Side-chain replacements in an antibody Fv against a HicB-like antitoxin

The target was a HicB-like antitoxin of toxin-antitoxin system domain-containing protein.

Target sequence: MPHYLIEIFWSDEDDGYIATVPDLPGCSAWGKTQTEAAREIEPAMTAWIDACRKSGDPIPNPSTQARQAA

Starting Fv, numbered sequentially along each chain: VH: QVQLQQPGAELVKPGASVKVSCKASGYNVAAFSYYWVKQRPGQGLEWIGRIDTLRDEINYNQKFKGKATLTVDKSSSTAYMQLSSLTSEDSAVYYCAIRMFIGGIKKEYWGQGTSVTVSS VL: DIVMTQSQKFMSTSVGDRVSVTCKASQNIGSKLAWYQQKPGQSPKALIYSASNRYSGVPDRFTGSGSGTDFTLTISNVQSEDLAEYFCQQTYDFPRTFGAGTKLELK

Predicted structure:
């Protein structure tokens, strides 16, 4: 598993914390707590990357850096 | 460049069923909310239901329970809506929509709509 | 079901004007309200979520405001491409009901 940046933030509309992976577009997870969201993003990343392997799409390299890239 | 592809039109007979597809393209699109909206000609928007894959929840408008069945194939990023026991009241444009996050930014994309015509 | 009321079916305006489209919820929905724009022959386009947050790519002249039961979409410096139908939608409870729409017309 490459070392991707993971972002966790509160979403009022979703009544919970959202974890996203900027270098894996569409990879996301939800949790009632920050800890739950962080736990759920790991299998989401695995599934996202496995979809690339099945389709033959390239797996993105980590390129997003915290706070400075955004 | 996420795009939603729906069939443009479906011609169906009364009493039959139709399954409308909604395919999200843009490799490895993992939309978390897939929902459907009905619009009759010259009418407003009517919310049918949604599948939320983050919460593993499906929610229907009570008006459409038994009429619409929503499913999603996550591996192909394709949502389906099956309409059963069709009548002329079901003739409408049906939109699918998705929500997802890209870099922490919420995005919402809509298909072009599927015109379902129920005729004898 | 939560009823969303858009009391004006039609509104007339001119390019450069400021217009406000109103939407009233039948109960307190906090800030859980979205706004959509629909042009003839096109699918709806999401403008605002959570009452006041613009989606990426939505011009600054679109401003959402309000909370509780009374909500407003304000379009400042109206452009000809803003002539469309506008729908509110509550996102507080299921079903996620829409208002009946407000058509913005050029005077």

All structures and outcomes were computed predictions rather than measurements.

The first step was VH A30->L/VH R55->G/VL T91->V. VH R55 had hydrogen-bonded to the backbone of target D14 and rested against D14 and W30. VH A30 had grazed target G26 and C27, and VL T91 had grazed E13. Carrying these replacements, the Fv was predicted to bind more weakly than the starting design, which remained the working design. No reliable pose emerged. Removing the arginine side chain was a plausible cause, though its effect was not isolated.

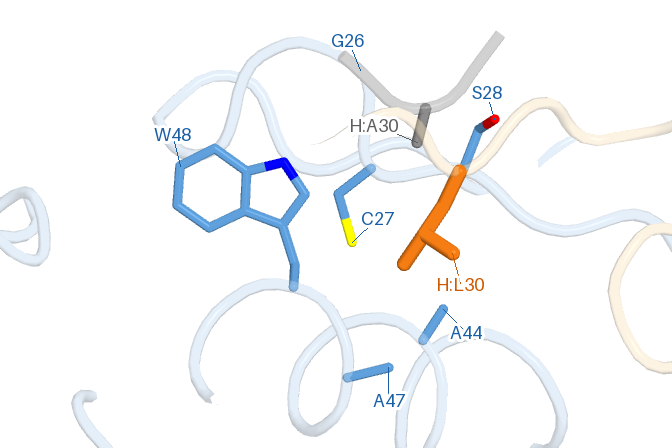
VH A30->L near target G26, C27 and W48, with the old side chain gray, the new one orange and target residues blue. Only one of the repeated predictions is pictured each time, with dashes for its possible hydrogen bonds; some don't hold up in repeat predictions, and the text doesn't count them.

Next came VH Y27->K/VH F101->H/VL S50->N. Only VH F101 had made steady contact, lying against target F9, I18 and T20. In silico, the combination lowered affinity, and it was discarded. The complex could not be placed with confidence, but histidine, smaller and more polar than phenylalanine, may have suited that largely nonpolar patch poorly.

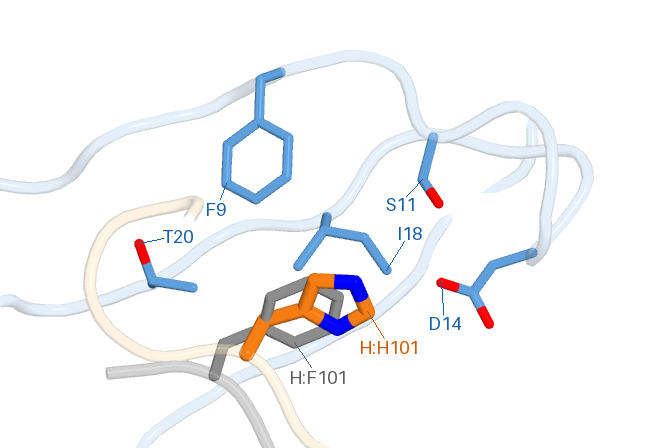
VH F101->H, laid onto the earlier pose, with target F9, I18 and T20.

In VH F32->P/VH K107->P/VL R96->L, the first residue had brushed target D14 and the others had lacked any lasting contact. Versus the working design, this variant was predicted to be the weaker binder and was dropped. Its pose was uncertain, and the old contacts explained little. Proline restricts the backbone, so the loops may have changed shape.

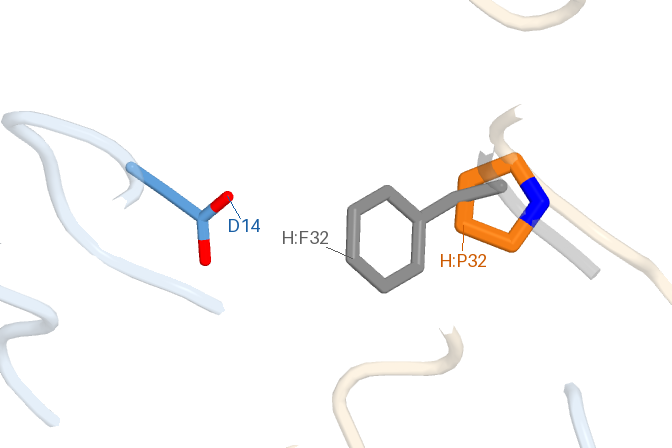
VH F32->P, laid onto the earlier pose, beside target D14.

The fourth step was VH A30->S/VH L54->M/VL K32->H. VH A30 had skimmed target G26 and C27, VH L54 had leaned on A29 and W30, and VL K32 had hydrogen-bonded to the D12 backbone. Predicted affinity was roughly retained, and the working design stood. The serine made no steady contact, the methionine lightly met target I18, S28 and W30, and the histidine lay against D12 without the hydrogen bond. These positions apparently allowed some variation.

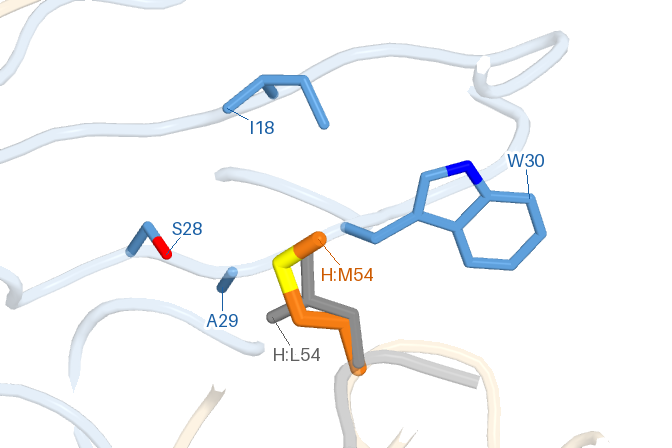
VH L54->M with target I18, S28, A29 and W30.

VH R99->H/VH F101->M altered two residues of CDR-H3. The arginine had formed a salt bridge with target E13, and the phenylalanine had covered F9, I18 and T20. With both replacements, the Fv was expected to bind far more weakly, and neither was kept. No dependable pose was found. A mostly uncharged histidine and a flexible methionine could each have given up a useful interaction.

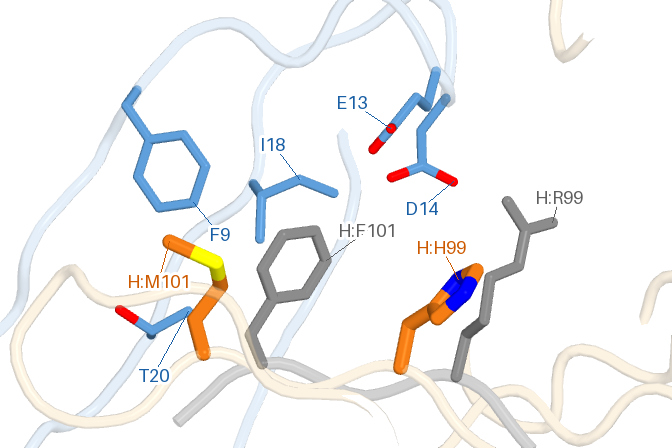
VH R99->H/VH F101->M with target F9, E13, I18 and T20.

VH F101->M was then made alone, again changing the ring that met target F9, I18 and T20. Modelled affinity fell sharply, and the phenylalanine stayed. The pose was again unresolved. This replacement was enough for a loss like that of the previous step, which suggested that the patch needed a broad, rigid ring as well as nonpolar character.

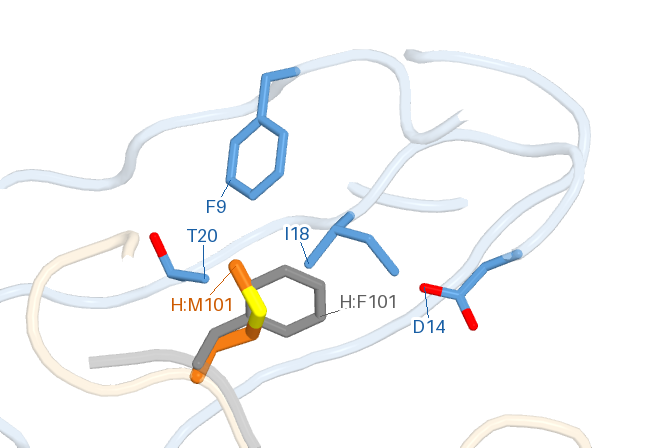
VH F101->M with target F9, I18 and T20.

The seventh step combined VH L54->V/VH F101->L/VL T91->R, at positions that had respectively contacted target A29 and W30, covered the F9 patch and brushed E13. The variant was predicted to be a much weaker binder than the working design and was set aside. It had no trustworthy pose. Loss of the ring at VH 101 could have accounted for this, so little was learned about the other two replacements.

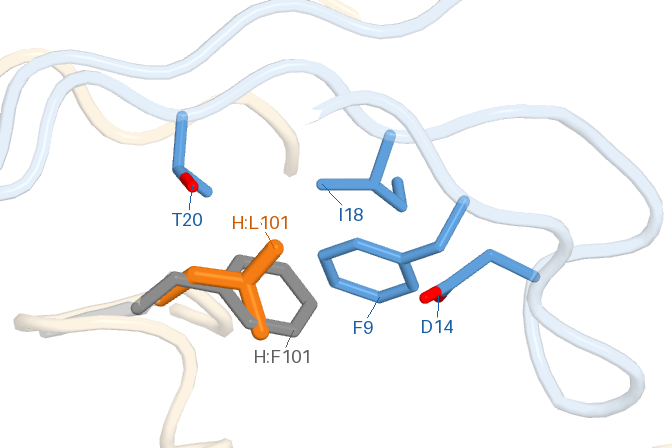
VH F101->L with target F9, I18 and T20.

VH N28->Q/VH L54->A/VH K106->N followed. VH N28 had rested on target W48 and A51, with a backbone hydrogen bond to W48. VH L54 had met A29 and W30, and VH K106 had paired with E13. Computed affinity was about unchanged, and the replacements were not adopted. The glutamine preserved the old contacts, the alanine only grazed target W30, and the new asparagine hydrogen-bonded to E13. VH R99 gained a salt bridge with target D14, perhaps offsetting the one lost.

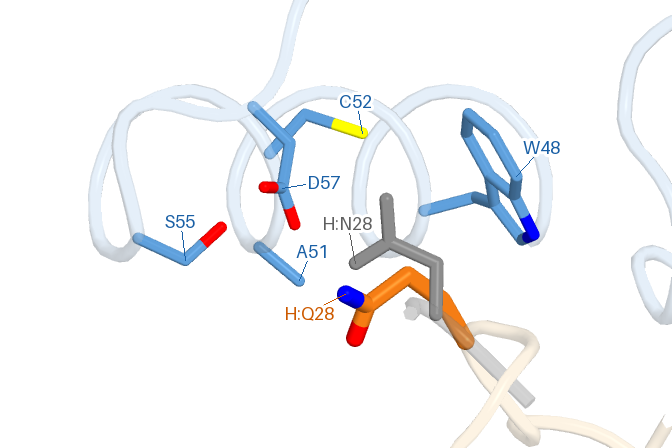
VH N28->Q with target W48, A51 and C52.

VH R55->L replaced the arginine that had bonded to the backbone of target D14 and lain along D14 and W30. Carrying it, the Fv was predicted to be a weaker binder, so the arginine was retained. No convincing pose resulted. Like the earlier glycine, leucine offered neither a side-chain hydrogen-bond donor nor a positive charge, and this acidic site probably favored both.

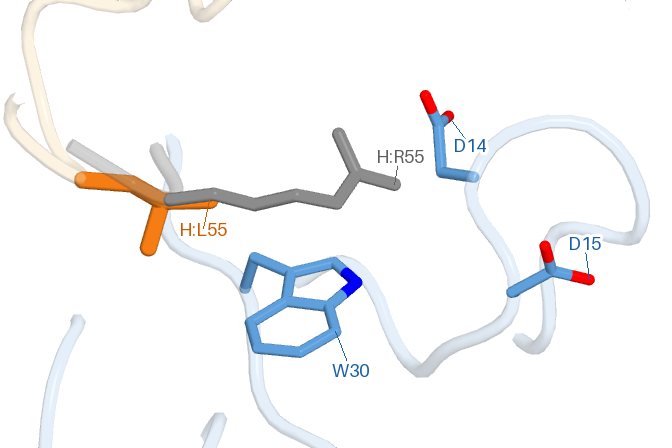
VH R55->L, laid onto the earlier pose, with target D14, D15 and W30.

The tenth step was VH A31->P/VH F32->P/VH M100->G. VH A31 had made no stable contact, while VH F32 and M100 had just reached target D14 and G26, respectively. In silico, affinity declined, and the variant was rejected. Its placement was uncertain, and such faint contacts did not explain the decline. Two prolines and a glycine may have disturbed the loop conformations.

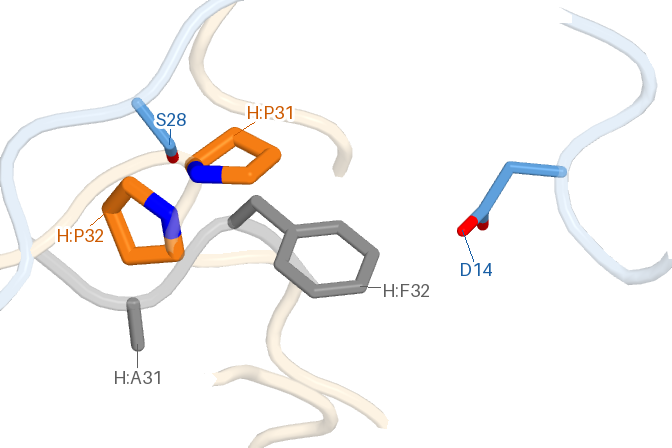
VH A31->P/VH F32->P, laid onto the earlier pose, with target D14 and S28.

VH A30->Y/VH M100->S changed two residues that had lightly touched target G26, the alanine also reaching C27. Against the working design, this variant was the weaker predicted binder and went no further. It gave no reliable pose. Leucine and now tyrosine at VH 30 had accompanied losses, whereas serine had not, hinting at limited room, although none was tested alone.

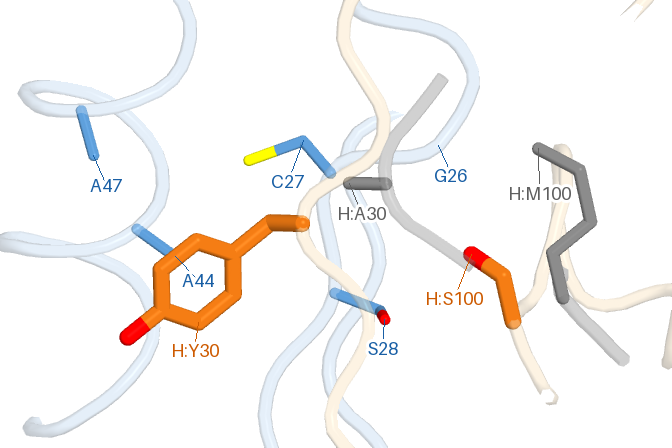
VH A30->Y/VH M100->S with target G26, C27 and S28.

In VH L54->M/VH G104->I, the leucine had sat against target A29 and W30, and the glycine had skirted E7, F9 and T20. Predicted affinity improved, and this variant became the working design. The methionine lay across target I18, S28 and A29, the isoleucine pressed against F9, and VH G103 gained a backbone hydrogen bond to T20. Adding a nonpolar side chain beside the target's F9 ring plausibly helped, though the two replacements were not separated here.

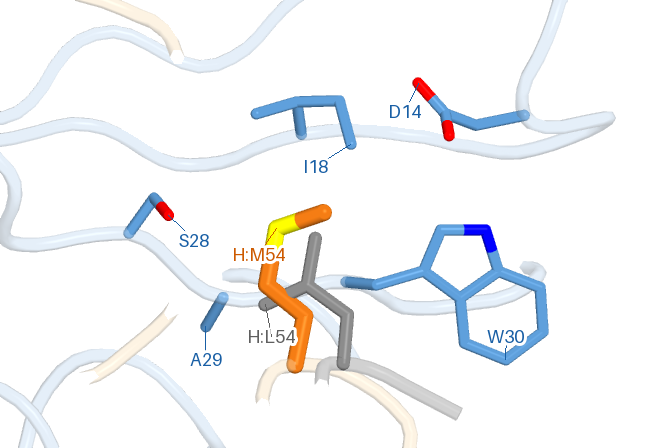
VH L54->M with target I18, S28, A29 and W30.

The next step was VH V29->S/VH F101->V. The original valine had brushed target G26 and W48, and the phenylalanine had occupied the F9 patch. With this pair, the Fv was expected to bind far more weakly than the working design, which was kept. No firm pose was obtained. The serine may have contributed, but the result matched every earlier loss of phenylalanine at VH 101.

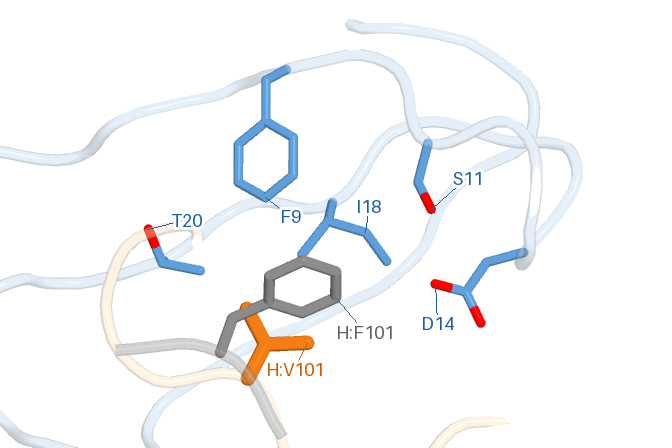
VH V29->S/VH F101->V was drawn at VH 101, with target F9, I18 and T20.

VH M54->L reverted the residue lying across target I18, S28 and A29. Modelled affinity hardly changed, and the methionine remained. The leucine rested only on target S28, so the wider contact evidently mattered little. Because this variant differed from the start only by VH G104->I, that replacement probably supplied most of the gain in the twelfth step.

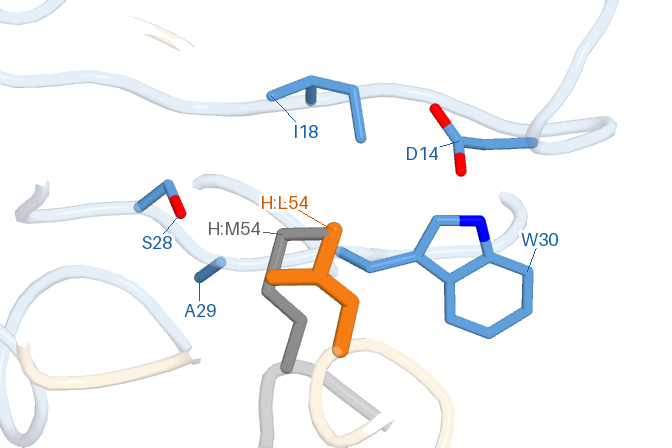
VH M54->L with target I18, S28, A29 and W30.

VL T91->K changed a threonine that by then rested against target E13. The variant was predicted to be the stronger binder and became the working design. The lysine formed a salt bridge with target E13, probably the main benefit. VH R99 also settled against E13 and bridged to D14, and VH I104 gained a backbone hydrogen bond to target E7. Arginine at VL 91 had appeared only alongside loss of VH F101, so it did not contradict a preference for positive charge.

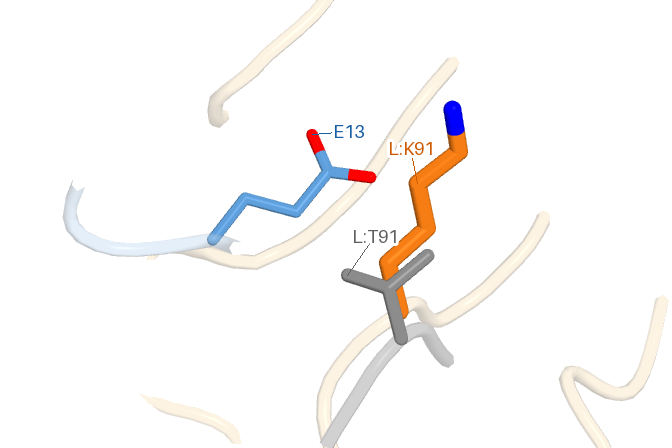
VL T91->K beside target E13.

In VH M54->Q/VH G103->R, the methionine had spanned target I18, S28, A29 and W30, and the glycine had made a backbone hydrogen bond to T20. Predicted affinity diminished, and the pair was not carried forward. The arginine kept that bond, met target P22 and formed a salt bridge with E7. The glutamine touched only target W30, which VH F32 now also contacted. VH D52 moved away from the like charge of target D14, but the bridge from VH R55 to D14 and the bond from VH I104 to E7 disappeared. The losses apparently outweighed the gains, with neither replacement clearly responsible.

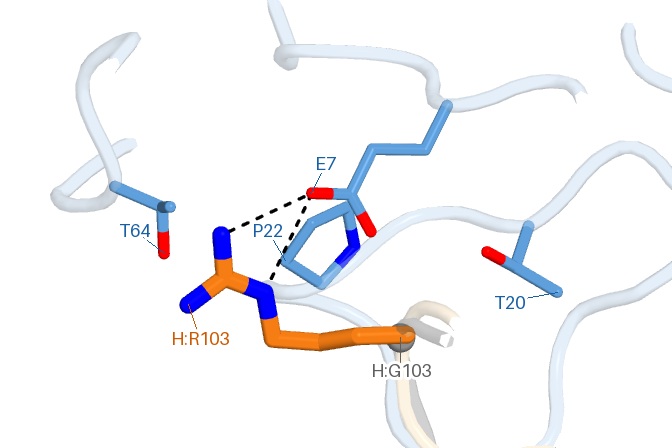
VH G103->R with target E7, T20 and P22.

The seventeenth step was VH A30->G/VH R55->K/VH G103->S. VH A30 had grazed target G26, VH R55 had held D14 by a salt bridge and a bond to its backbone while contacting W30, and VH G103 had bonded to T20. Carrying these replacements, the Fv was predicted to bind more strongly, and all three were adopted. The glycine still grazed target G26, and the lysine kept the arginine's contacts except the salt bridge. The serine preserved the T20 bond and added one to E7, while VH F101 lost contact with T20 and VH I104 lost its bond to E7. The serine's new bond may have helped, but these mixed changes did not clearly explain the gain.

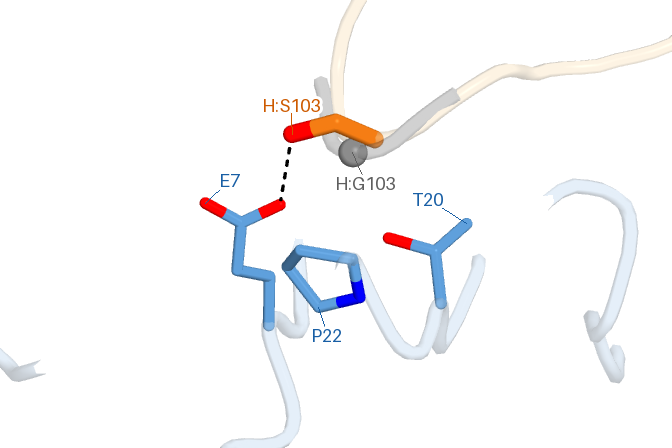
VH G103->S with target E7, T20 and P22.

This was the best design overall, carrying VH A30->G/VH L54->M/VH R55->K/VH G103->S/VH G104->I/VL T91->K. It was predicted to bind far better than the start, with moderate confidence in the modelled interface.

Final Fv: VH: QVQLQQPGAELVKPGASVKVSCKASGYNVGAFSYYWVKQRPGQGLEWIGRIDTMKDEINYNQKFKGKATLTVDKSSSTAYMQLSSLTSEDSAVYYCAIRMFISIIKKEYWGQGTSVTVSS VL: DIVMTQSQKFMSTSVGDRVSVTCKASQNIGSKLAWYQQKPGQSPKALIYSASNRYSGVPDRFTGSGSGTDFTLTISNVQSEDLAEYFCQQKYDFPRTFGAGTKLELK

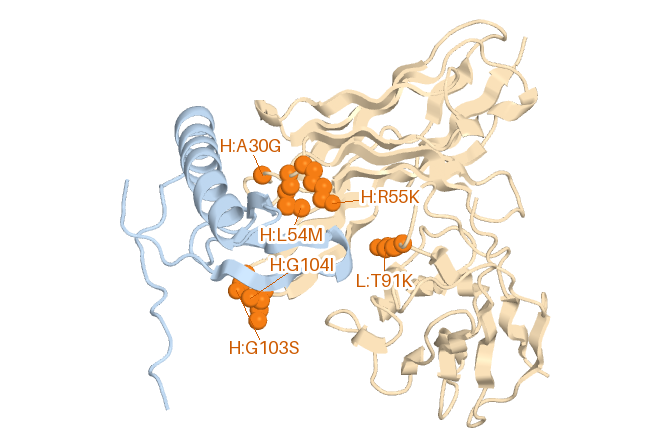
The final complex, with the target pale blue, the Fv pale orange and side chains differing from the start as orange spheres.

The predictions favored nonpolar cover for the target's strand surface: phenylalanine at VH 101 against F9 and I18, supported by isoleucine at VH 104. Beside them, a small residue at VH 103 hydrogen-bonded to target T20 and, as serine, to E7. The target's acidic D12, E13 and D14 favored positive, hydrogen-bonding side chains, supplied by lysines at VL 91, VL 32, VH 55 and VH 106 and arginine at VH 99, although variants with histidine at VL 32 or asparagine at VH 106 held level. VH 28 met target W48 and A51 as either asparagine or glutamine, and VH 54 accepted methionine, leucine or alanine near W30.

The predictions most clearly disfavored replacing VH F101 or putting leucine at VH 55. On weaker evidence from combined replacements, they also argued against bulk at VH 30, prolines in CDR-H1, and glutamine at VH 54 together with arginine at VH 103.